# A nanobody on the helical face of a TcdB-type domain

The covered surface was mostly helical, with hydrophobic side chains flanked by lysine, arginine and glutamate. It belonged to the target, a TcdB toxin N-terminal helical domain-containing protein from Escherichia coli.

Target sequence: MSPKDKKLIKILKDEIRTYISLPEKNSRKGIESLKNQASILEKLRADVSPVVQDNISEIISSLHSEYKSLKVEIDKKFM

Starting nanobody: QVQLVESGGGLVQAGGSLRLSCAASGSISIFRSMGWYRQAPGKQRELVATIGITGRLRYADSVKGRFTISRDNAKNTVYLQMNSLKPEDTAVYYCRHRQLGDDDFGDYWGQGTQVTVSS

All structures and outcomes here were computed, and no affinity was measured. Numbering runs sequentially along each chain, without an antibody scheme. Changed residues are always the binder's, and the partners they touch are the target's. Each mutant was built on and compared with the working design, the best one up to that point.

## The acidic patch at target Glu58 and Glu66

The first mutant was R56K+R58K+R98P. Arg56 in CDR2 had rested against Glu66, Arg58 had no stable partner, and Arg98 in CDR3 had touched Asn55 and formed a salt bridge with Glu58. Relative to the starting design, predicted binding deteriorated. No reliable pose emerged. Proline removes a charge and restricts the backbone, which may have distorted CDR3.

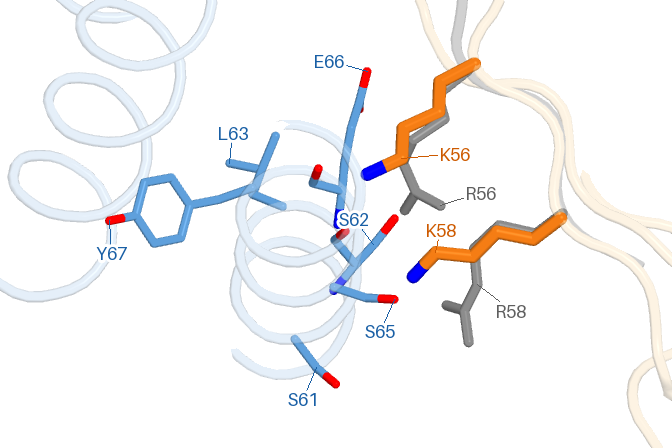
R56K and R58K on the earlier pose near target Ser62 and Glu66, with old side chains gray, new ones orange and target residues blue. Dashes in these pictures mark polar contacts in a single prediction; a bond that most other predictions lack is treated as absent in the text.

In F31K+R56T+G101E, Phe31 in CDR1 had lain across Lys13, Ile16 and Arg17, Arg56 had met Glu66, and Gly101 had grazed Lys13. In silico, affinity declined. The binder could not be placed with confidence. Lysine at 31 plausibly suited its two basic neighbors poorly.

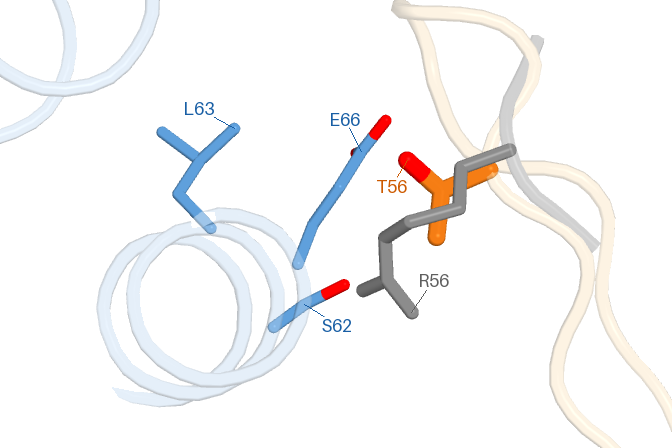
R56T on the earlier pose, beside target Ser62, Leu63 and Glu66.

R98P+G101T+D107E replaced the arginine paired with Glu58, along with Gly101 and Asp107, which had brushed Lys13 and Asn55 respectively. This mutant was predicted to grip more loosely. Its pose was uncertain, and the recurring proline was a suspect.

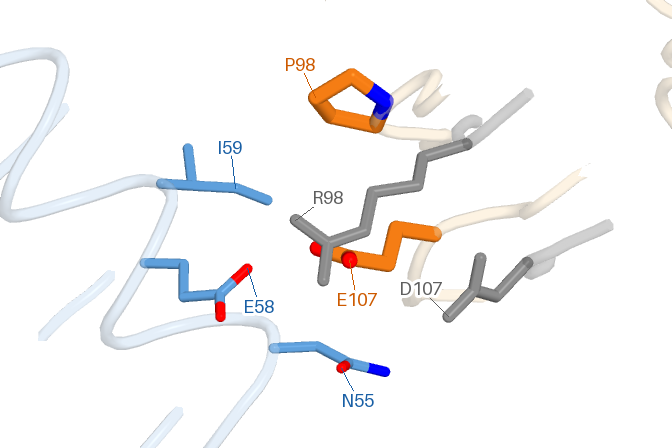
R98P and D107E near target Asn55, Glu58 and Ile59.

R98P+D102E+D107N changed Arg98 and Asp107 again, plus Asp102, which had only skimmed Lys13. The computed binding outlook was negative, with no dependable pose. Every mutant carrying Pro98 had now lost ground, although the lost charge and the stiffer backbone could not be told apart.

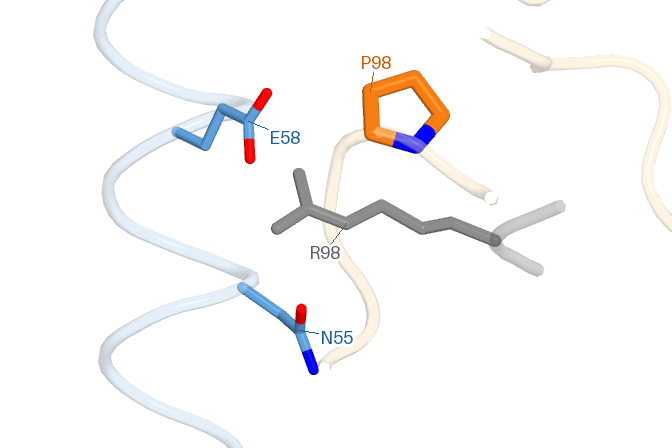
R98P on the earlier pose, facing target Asn55 and Glu58.

## CDR3 and its CDR2 neighbors

R58K+R98L+F105V combined the partnerless Arg58, the salt-bridging Arg98, and Phe105, which had sat against Ile9, Val52 and Ile56. Predicted binding improved greatly, and this became the working design. Leu98 kept Asn55 and Glu58 and reached Ile59. Val105 retained Val52 and Ile56 and made a backbone hydrogen bond to Asn55, while Lys58 still had no steady contact. Compact aliphatic side chains seemed to suit this surface, though neither could be credited alone. The salt bridge at 98 was evidently dispensable, which pointed toward proline itself in the earlier losses.

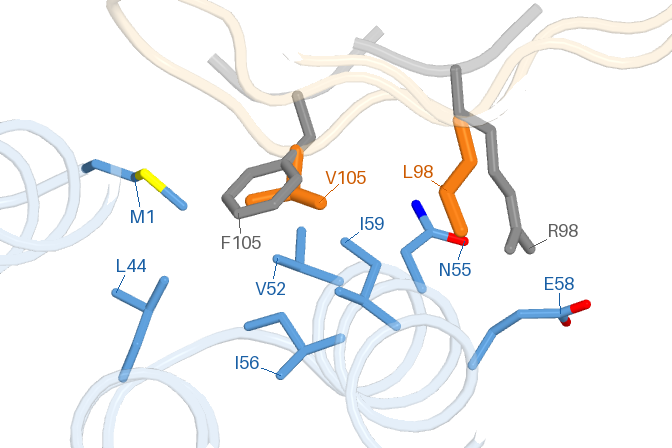
F105V and R98L among target Val52, Asn55, Ile56, Glu58 and Ile59.

Next came G52R+T54S+D103N. Gly52 had lacked a steady contact, Thr54 had touched Tyr19 and hydrogen-bonded to Glu66, and Asp103 had formed a salt bridge with Lys6. The modelled interface became much weaker, and no convincing pose was found. Arginine may have crowded CDR2, while serine gave up a methyl group and asparagine a charge.

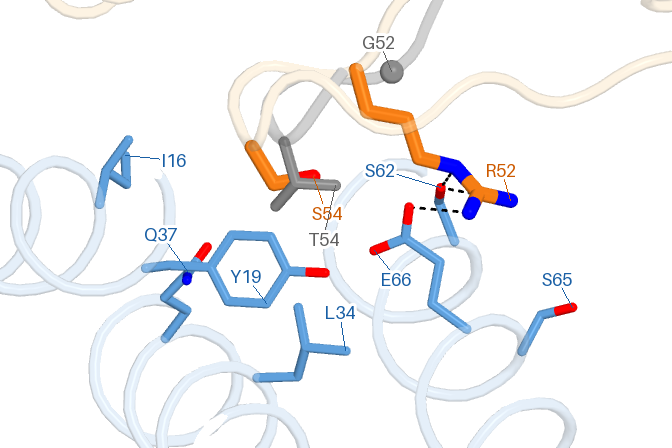
T54S and G52R near target Tyr19, Ser62 and Glu66.

In G101V+D103E+D107K, Gly101 had lightly touched Ile9 and Lys13, Asp103 had paired with Lys6, and Asp107 had grazed Asn55. Predicted binding deteriorated sharply. Val101 only skimmed Lys13, Glu103 met Lys6 without a salt bridge, and Lys107 leaned on Asn55. These small differences did not explain so large a drop.

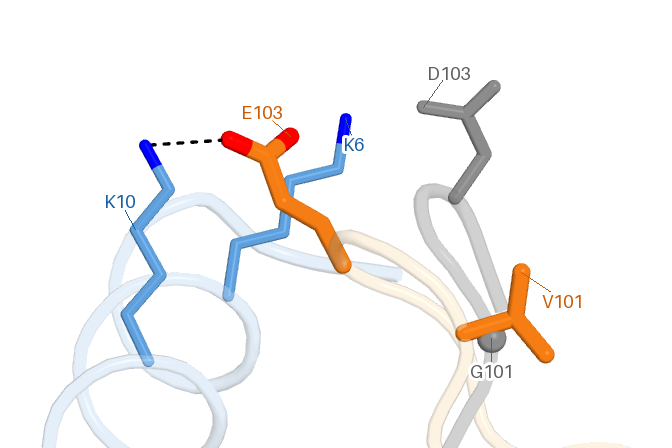
D103E and G101V near target Lys6 and Lys10, with the old binder laid onto the new pose.

G52N+D104T+G106Y changed positions with little contact: Gly52 had no steady partner, Asp104 had brushed Met1 and Ile9, and Gly106 had brushed Asn55. In silico, affinity improved, and these changes joined the working design. Asn52 settled against Ser62 and hydrogen-bonded to Glu66. Thr104 only grazed Ile9 and Val52, and Tyr106 found no lasting contact.

Elsewhere, binder Arg96 gained a hydrogen bond to Asn55, Asp103 reached Asp5, and Asp107 closed on Asn55. The salt bridges from Asp102 to Lys13 and Asp103 to Lys6 disappeared, as did Val105's contact with Val52. The new amide at 52 was the most direct explanation, but a rearranged CDR3 may also have helped.

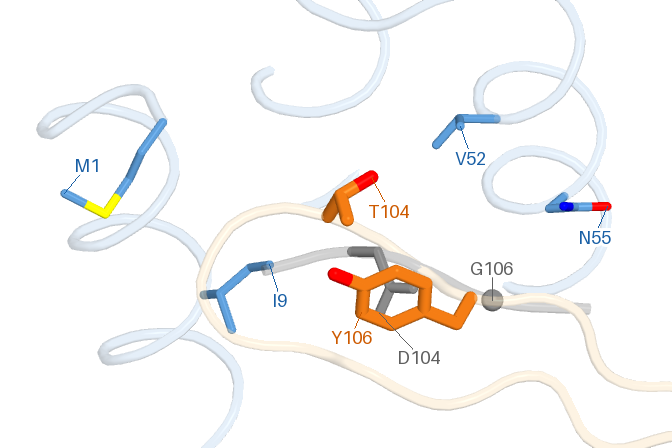
D104T and G106Y near target Met1, Ile9, Val52 and Asn55.

## The target's N-terminal helix

In F31S+L100Q+D103N, Phe31 had covered Lys13, Ile16 and Arg17, and Leu100 had contacted Leu12 and Lys13. Asp103 had touched Met1, Asp5 and Lys6 and hydrogen-bonded to the Ser2 backbone. The mutant was expected to grip far more loosely, and its placement was unresolved. Two polar replacements probably stripped hydrophobic cover from this helix.

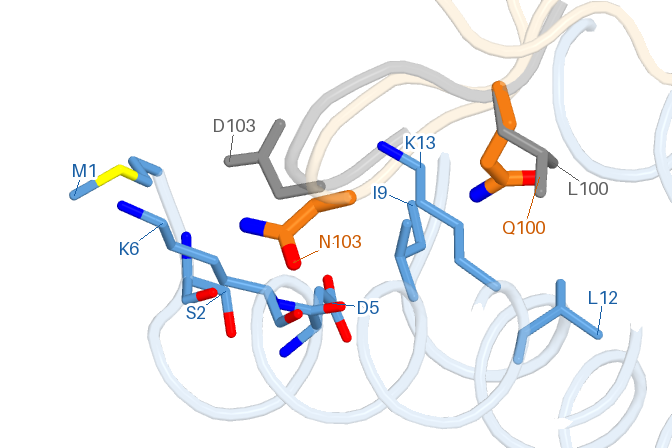
D103N and L100Q on the earlier pose, along target Asp5, Lys6, Leu12 and Lys13.

F31Y+N52G+G101T altered the ring over Ile16, the amide bonded to Glu66, and Gly101, whose backbone by then hydrogen-bonded to Lys13. The computed outlook was strongly negative, with no trustworthy pose. Tyrosine preserved the ring, but its effect could not be separated from losing Asn52 or adding a branched side chain at 101.

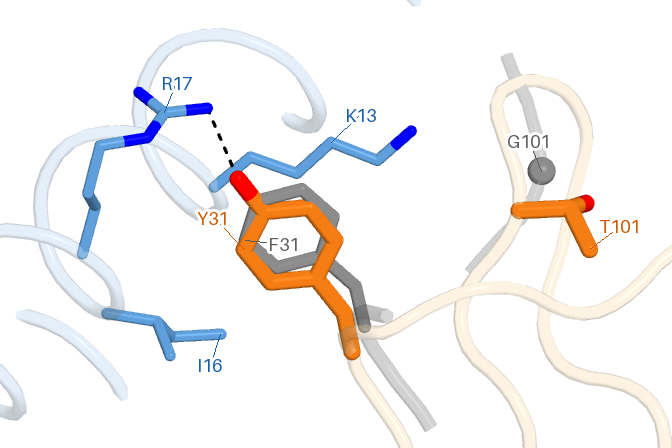
F31Y and G101T beside target Lys13, Ile16 and Arg17.

## Around target Tyr19, Ser62 and Glu66

In T54W+R96K+T104W, Thr54 had engaged Tyr19 and Glu66, Arg96 had a hydrogen bond to Asn55 and a salt bridge to Glu58, and Thr104 had skimmed Ile9 and Val52. Predicted binding worsened greatly. Trp54 spread over Tyr19, Gln37, Ser62, Leu63 and Glu66 and hydrogen-bonded to Gln37, while Trp104 met Met1 and Val52. Lys96 kept only the salt bridge. Despite further new contacts, hydrogen bonds to Glu66 from positions 52 and 54 were lost, along with one from the binder's framework Tyr37 to Glu58. Added bulk seemed a poor exchange for that polar network.

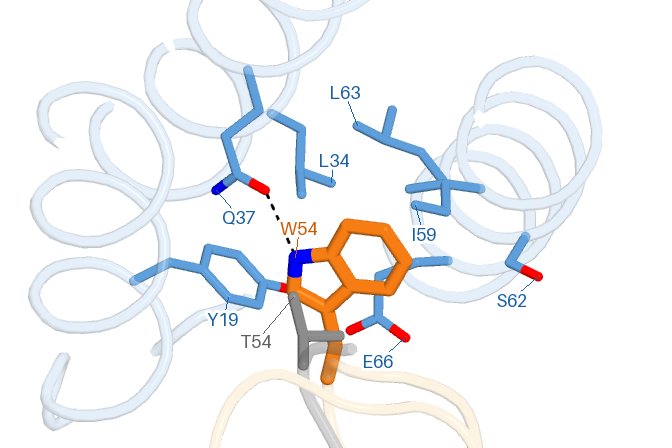
T54W among target Tyr19, Gln37, Ser62, Leu63 and Glu66.

N52D+R56W+L98Y replaced Asn52 and Arg56, both at Glu66, and Leu98, which had lain against Asn55 and Glu58. The modelled interface became far weaker and had no settled pose. Aspartate would probably repel Glu66, and both aromatics may have been too bulky.

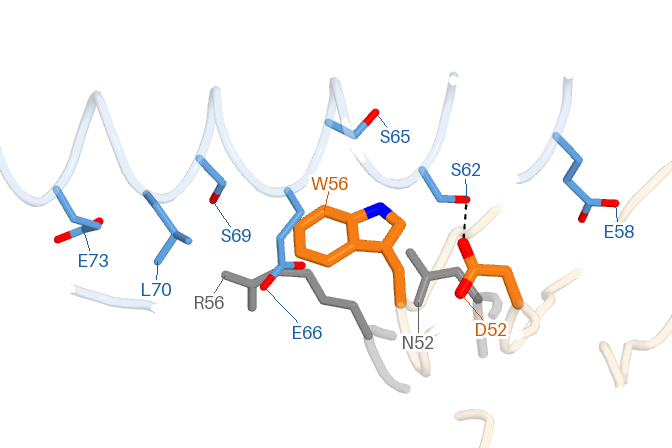
R56W and N52D near target Ser62, Glu66 and Ser69.

In N52K+L100F+D103H, Asn52 had contacted Ser62 and Glu66, Leu100 had met Leu12 and Lys13, and Asp103 had nestled at the target's N-terminus. Predicted binding deteriorated steeply, leaving no credible pose. Offering Glu66 a positive charge did not rescue the combination, so side-chain size may have mattered more.

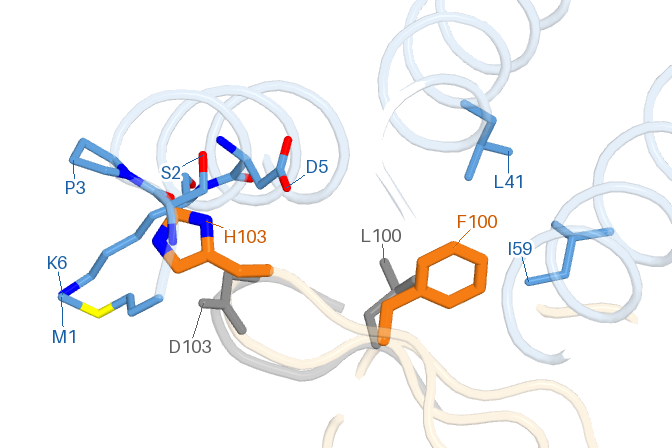
D103H and L100F on the earlier pose, with target Met1, Asp5, Lys6, Leu41 and Ile59.

## The hydrophobic patch around target Ile56

N52G+R56K+V105F changed Asn52 and Arg56 at Glu66, and Val105, which had rested on Ile56. In silico, affinity fell far below the working design's. Gly52 had no steady partner, Lys56 still met Glu66, and Phe105 reached Leu41, Ile56 and Ile59. Binder Asp102 regained its salt bridge to Lys13, but Tyr37 and Leu98 lost Glu58, and Asp103 lost Asp5. The ring may have displaced CDR3, compounding the loss of the amide.

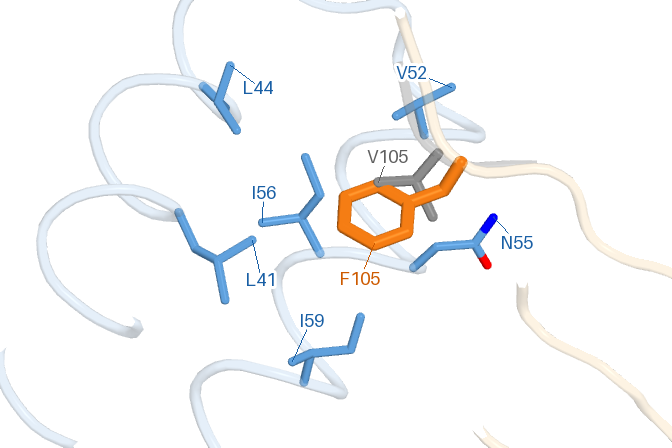
V105F among target Leu41, Ile56 and Ile59.

I30R+R56K+V105F changed the same Glu66 and Ile56 partners, together with Ile30, which had no regular contact. The predicted grip was much looser. Arg30 sat near the like-charged Arg17, Lys56 stayed on Glu66, and Phe105 touched Leu41, Val52 and Ile56. Binder Asp103 lost Asp5, and Asp107 lost Asn55. Repulsion was a plausible cause, as were the two changes shared with the previous mutant.

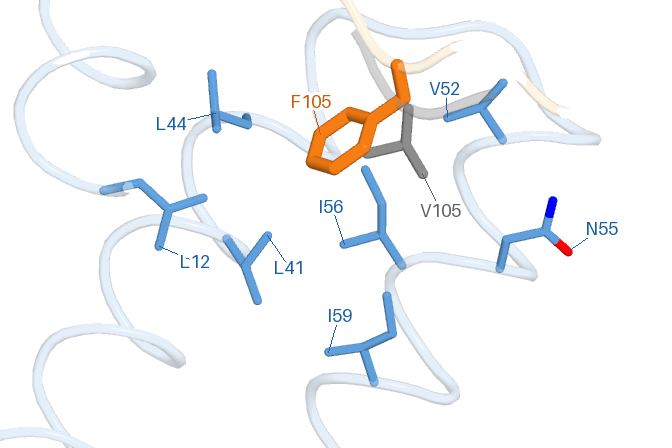
V105F beside target Leu41, Val52 and Ile56.

In I53F+R96Q+D107I, Ile53 had touched Ile16, Arg96 had linked Asn55 and Glu58, and Asp107 had lain against Asn55. The computed outlook was markedly negative. The pose shifted, with Phe53 on Ile16, Leu41 and Ile59, and Ile107 on Val51 and Val52. Gln96 kept the hydrogen bond but lost the salt bridge. Binder Leu98, Asp103 and Val105 left Glu58, Asp5 and Ile56 respectively, suggesting that the new packing came at the expense of CDR3's fit.

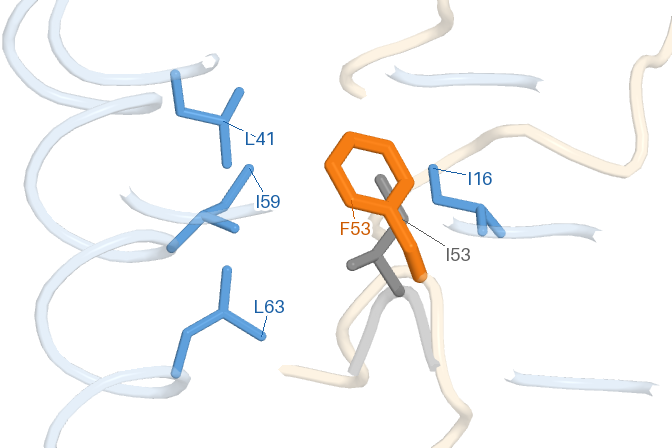
I53F among target Ile16, Leu41, Ile59 and Leu63.

## Target Lys13 and its surroundings

F31R+G101Y+D102Q replaced the ring spanning Lys13, Ile16 and Arg17, the glycine bonded to Lys13, and Asp102, which had brushed Asp5, Lys6 and Ile9. Predicted binding worsened severely, without a well-defined pose. Arginine probably fitted this basic stretch badly, and tyrosine may have crowded the loop.

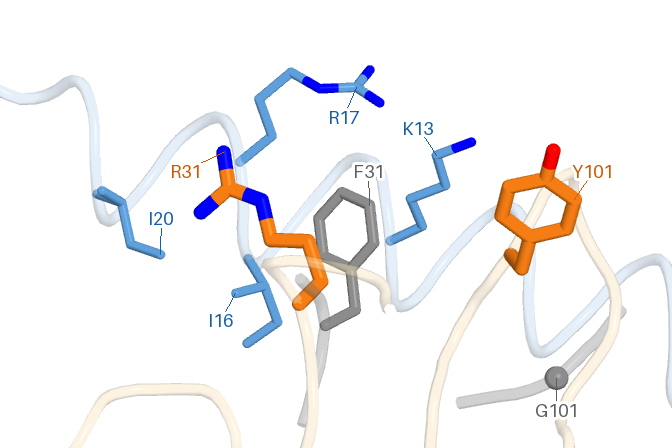
F31R and G101Y near target Lys13, Ile16, Arg17 and Ile20.

In F31L+R96L+L100F, Phe31 and Leu100 had shared Lys13 and touched Ile16 and Leu12 respectively, while Arg96 had held Asn55 and Glu58. The modelled interface became much weaker, and the pose was doubtful. Hydrophobicity alone was apparently not enough, and leucine at 96 could supply neither of arginine's polar bonds.

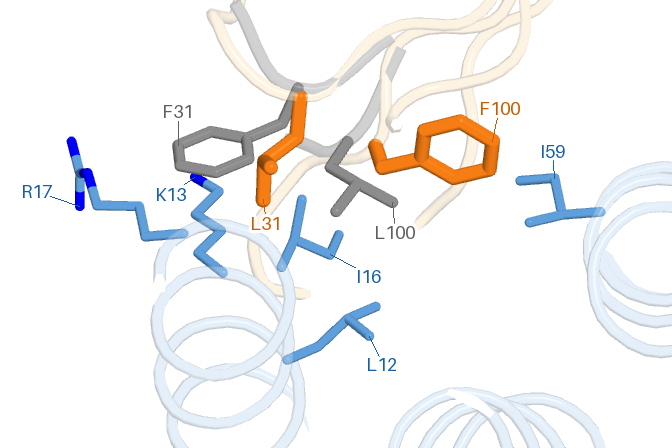
L100F and F31L on the earlier pose, near target Leu12, Lys13, Ile16 and Arg17.

N52W+G101V+D102A removed the amide at Ser62 and Glu66, the glycine at Lys13, and the aspartate skimming Asp5, Lys6 and Ile9. Predicted binding deteriorated greatly, and no firm pose appeared. Both positions 52 and 101 may have lacked room for their new side chains.

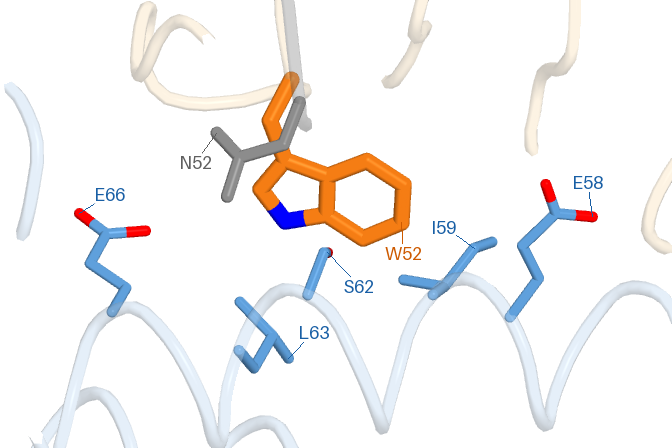
N52W on the earlier pose, near target Ile59, Ser62 and Glu66.

## What the target wants from a binder

The best design overall carried G52N+R58K+R98L+D104T+F105V+G106Y. It was predicted to bind far better than the start, with a confidently modelled interface.

Final nanobody: QVQLVESGGGLVQAGGSLRLSCAASGSISIFRSMGWYRQAPGKQRELVATINITGRLKYADSVKGRFTISRDNAKNTVYLQMNSLKPEDTAVYYCRHLQLGDDTVYDYWGQGTQVTVSS

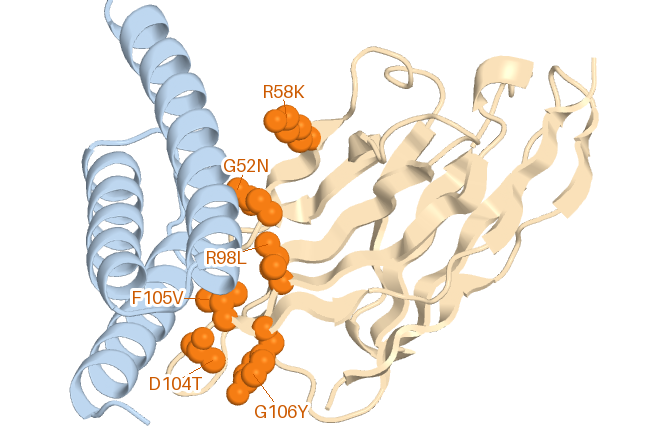
The final complex, with the target pale blue, the binder pale orange and changed side chains as orange spheres.

The predictions favor hydrophobic side chains of matched size: binder Phe31 and Ile53 at target Ile16, Leu100 at Leu12, Leu98 beside Asn55 and Glu58, and Val105 at Ile56. They also favor well-placed polar partners for the target's glutamates, with binder Asn52, Thr54 and Arg56 at Glu66, and Tyr37 and Arg96 at Glu58. In CDR3, they support keeping glycine at 101 against target Lys13 and aspartate at 103 by the target's N-terminus.

They disfavor proline at 98, positive charge near target Arg17, negative charge at 52, and added aromatic bulk at 52 to 54, 100 or 105. Extra contacts repeatedly accompanied weaker predicted binding when existing ones were disturbed. Because changes always came in groups, these preferences remain inferences about each position.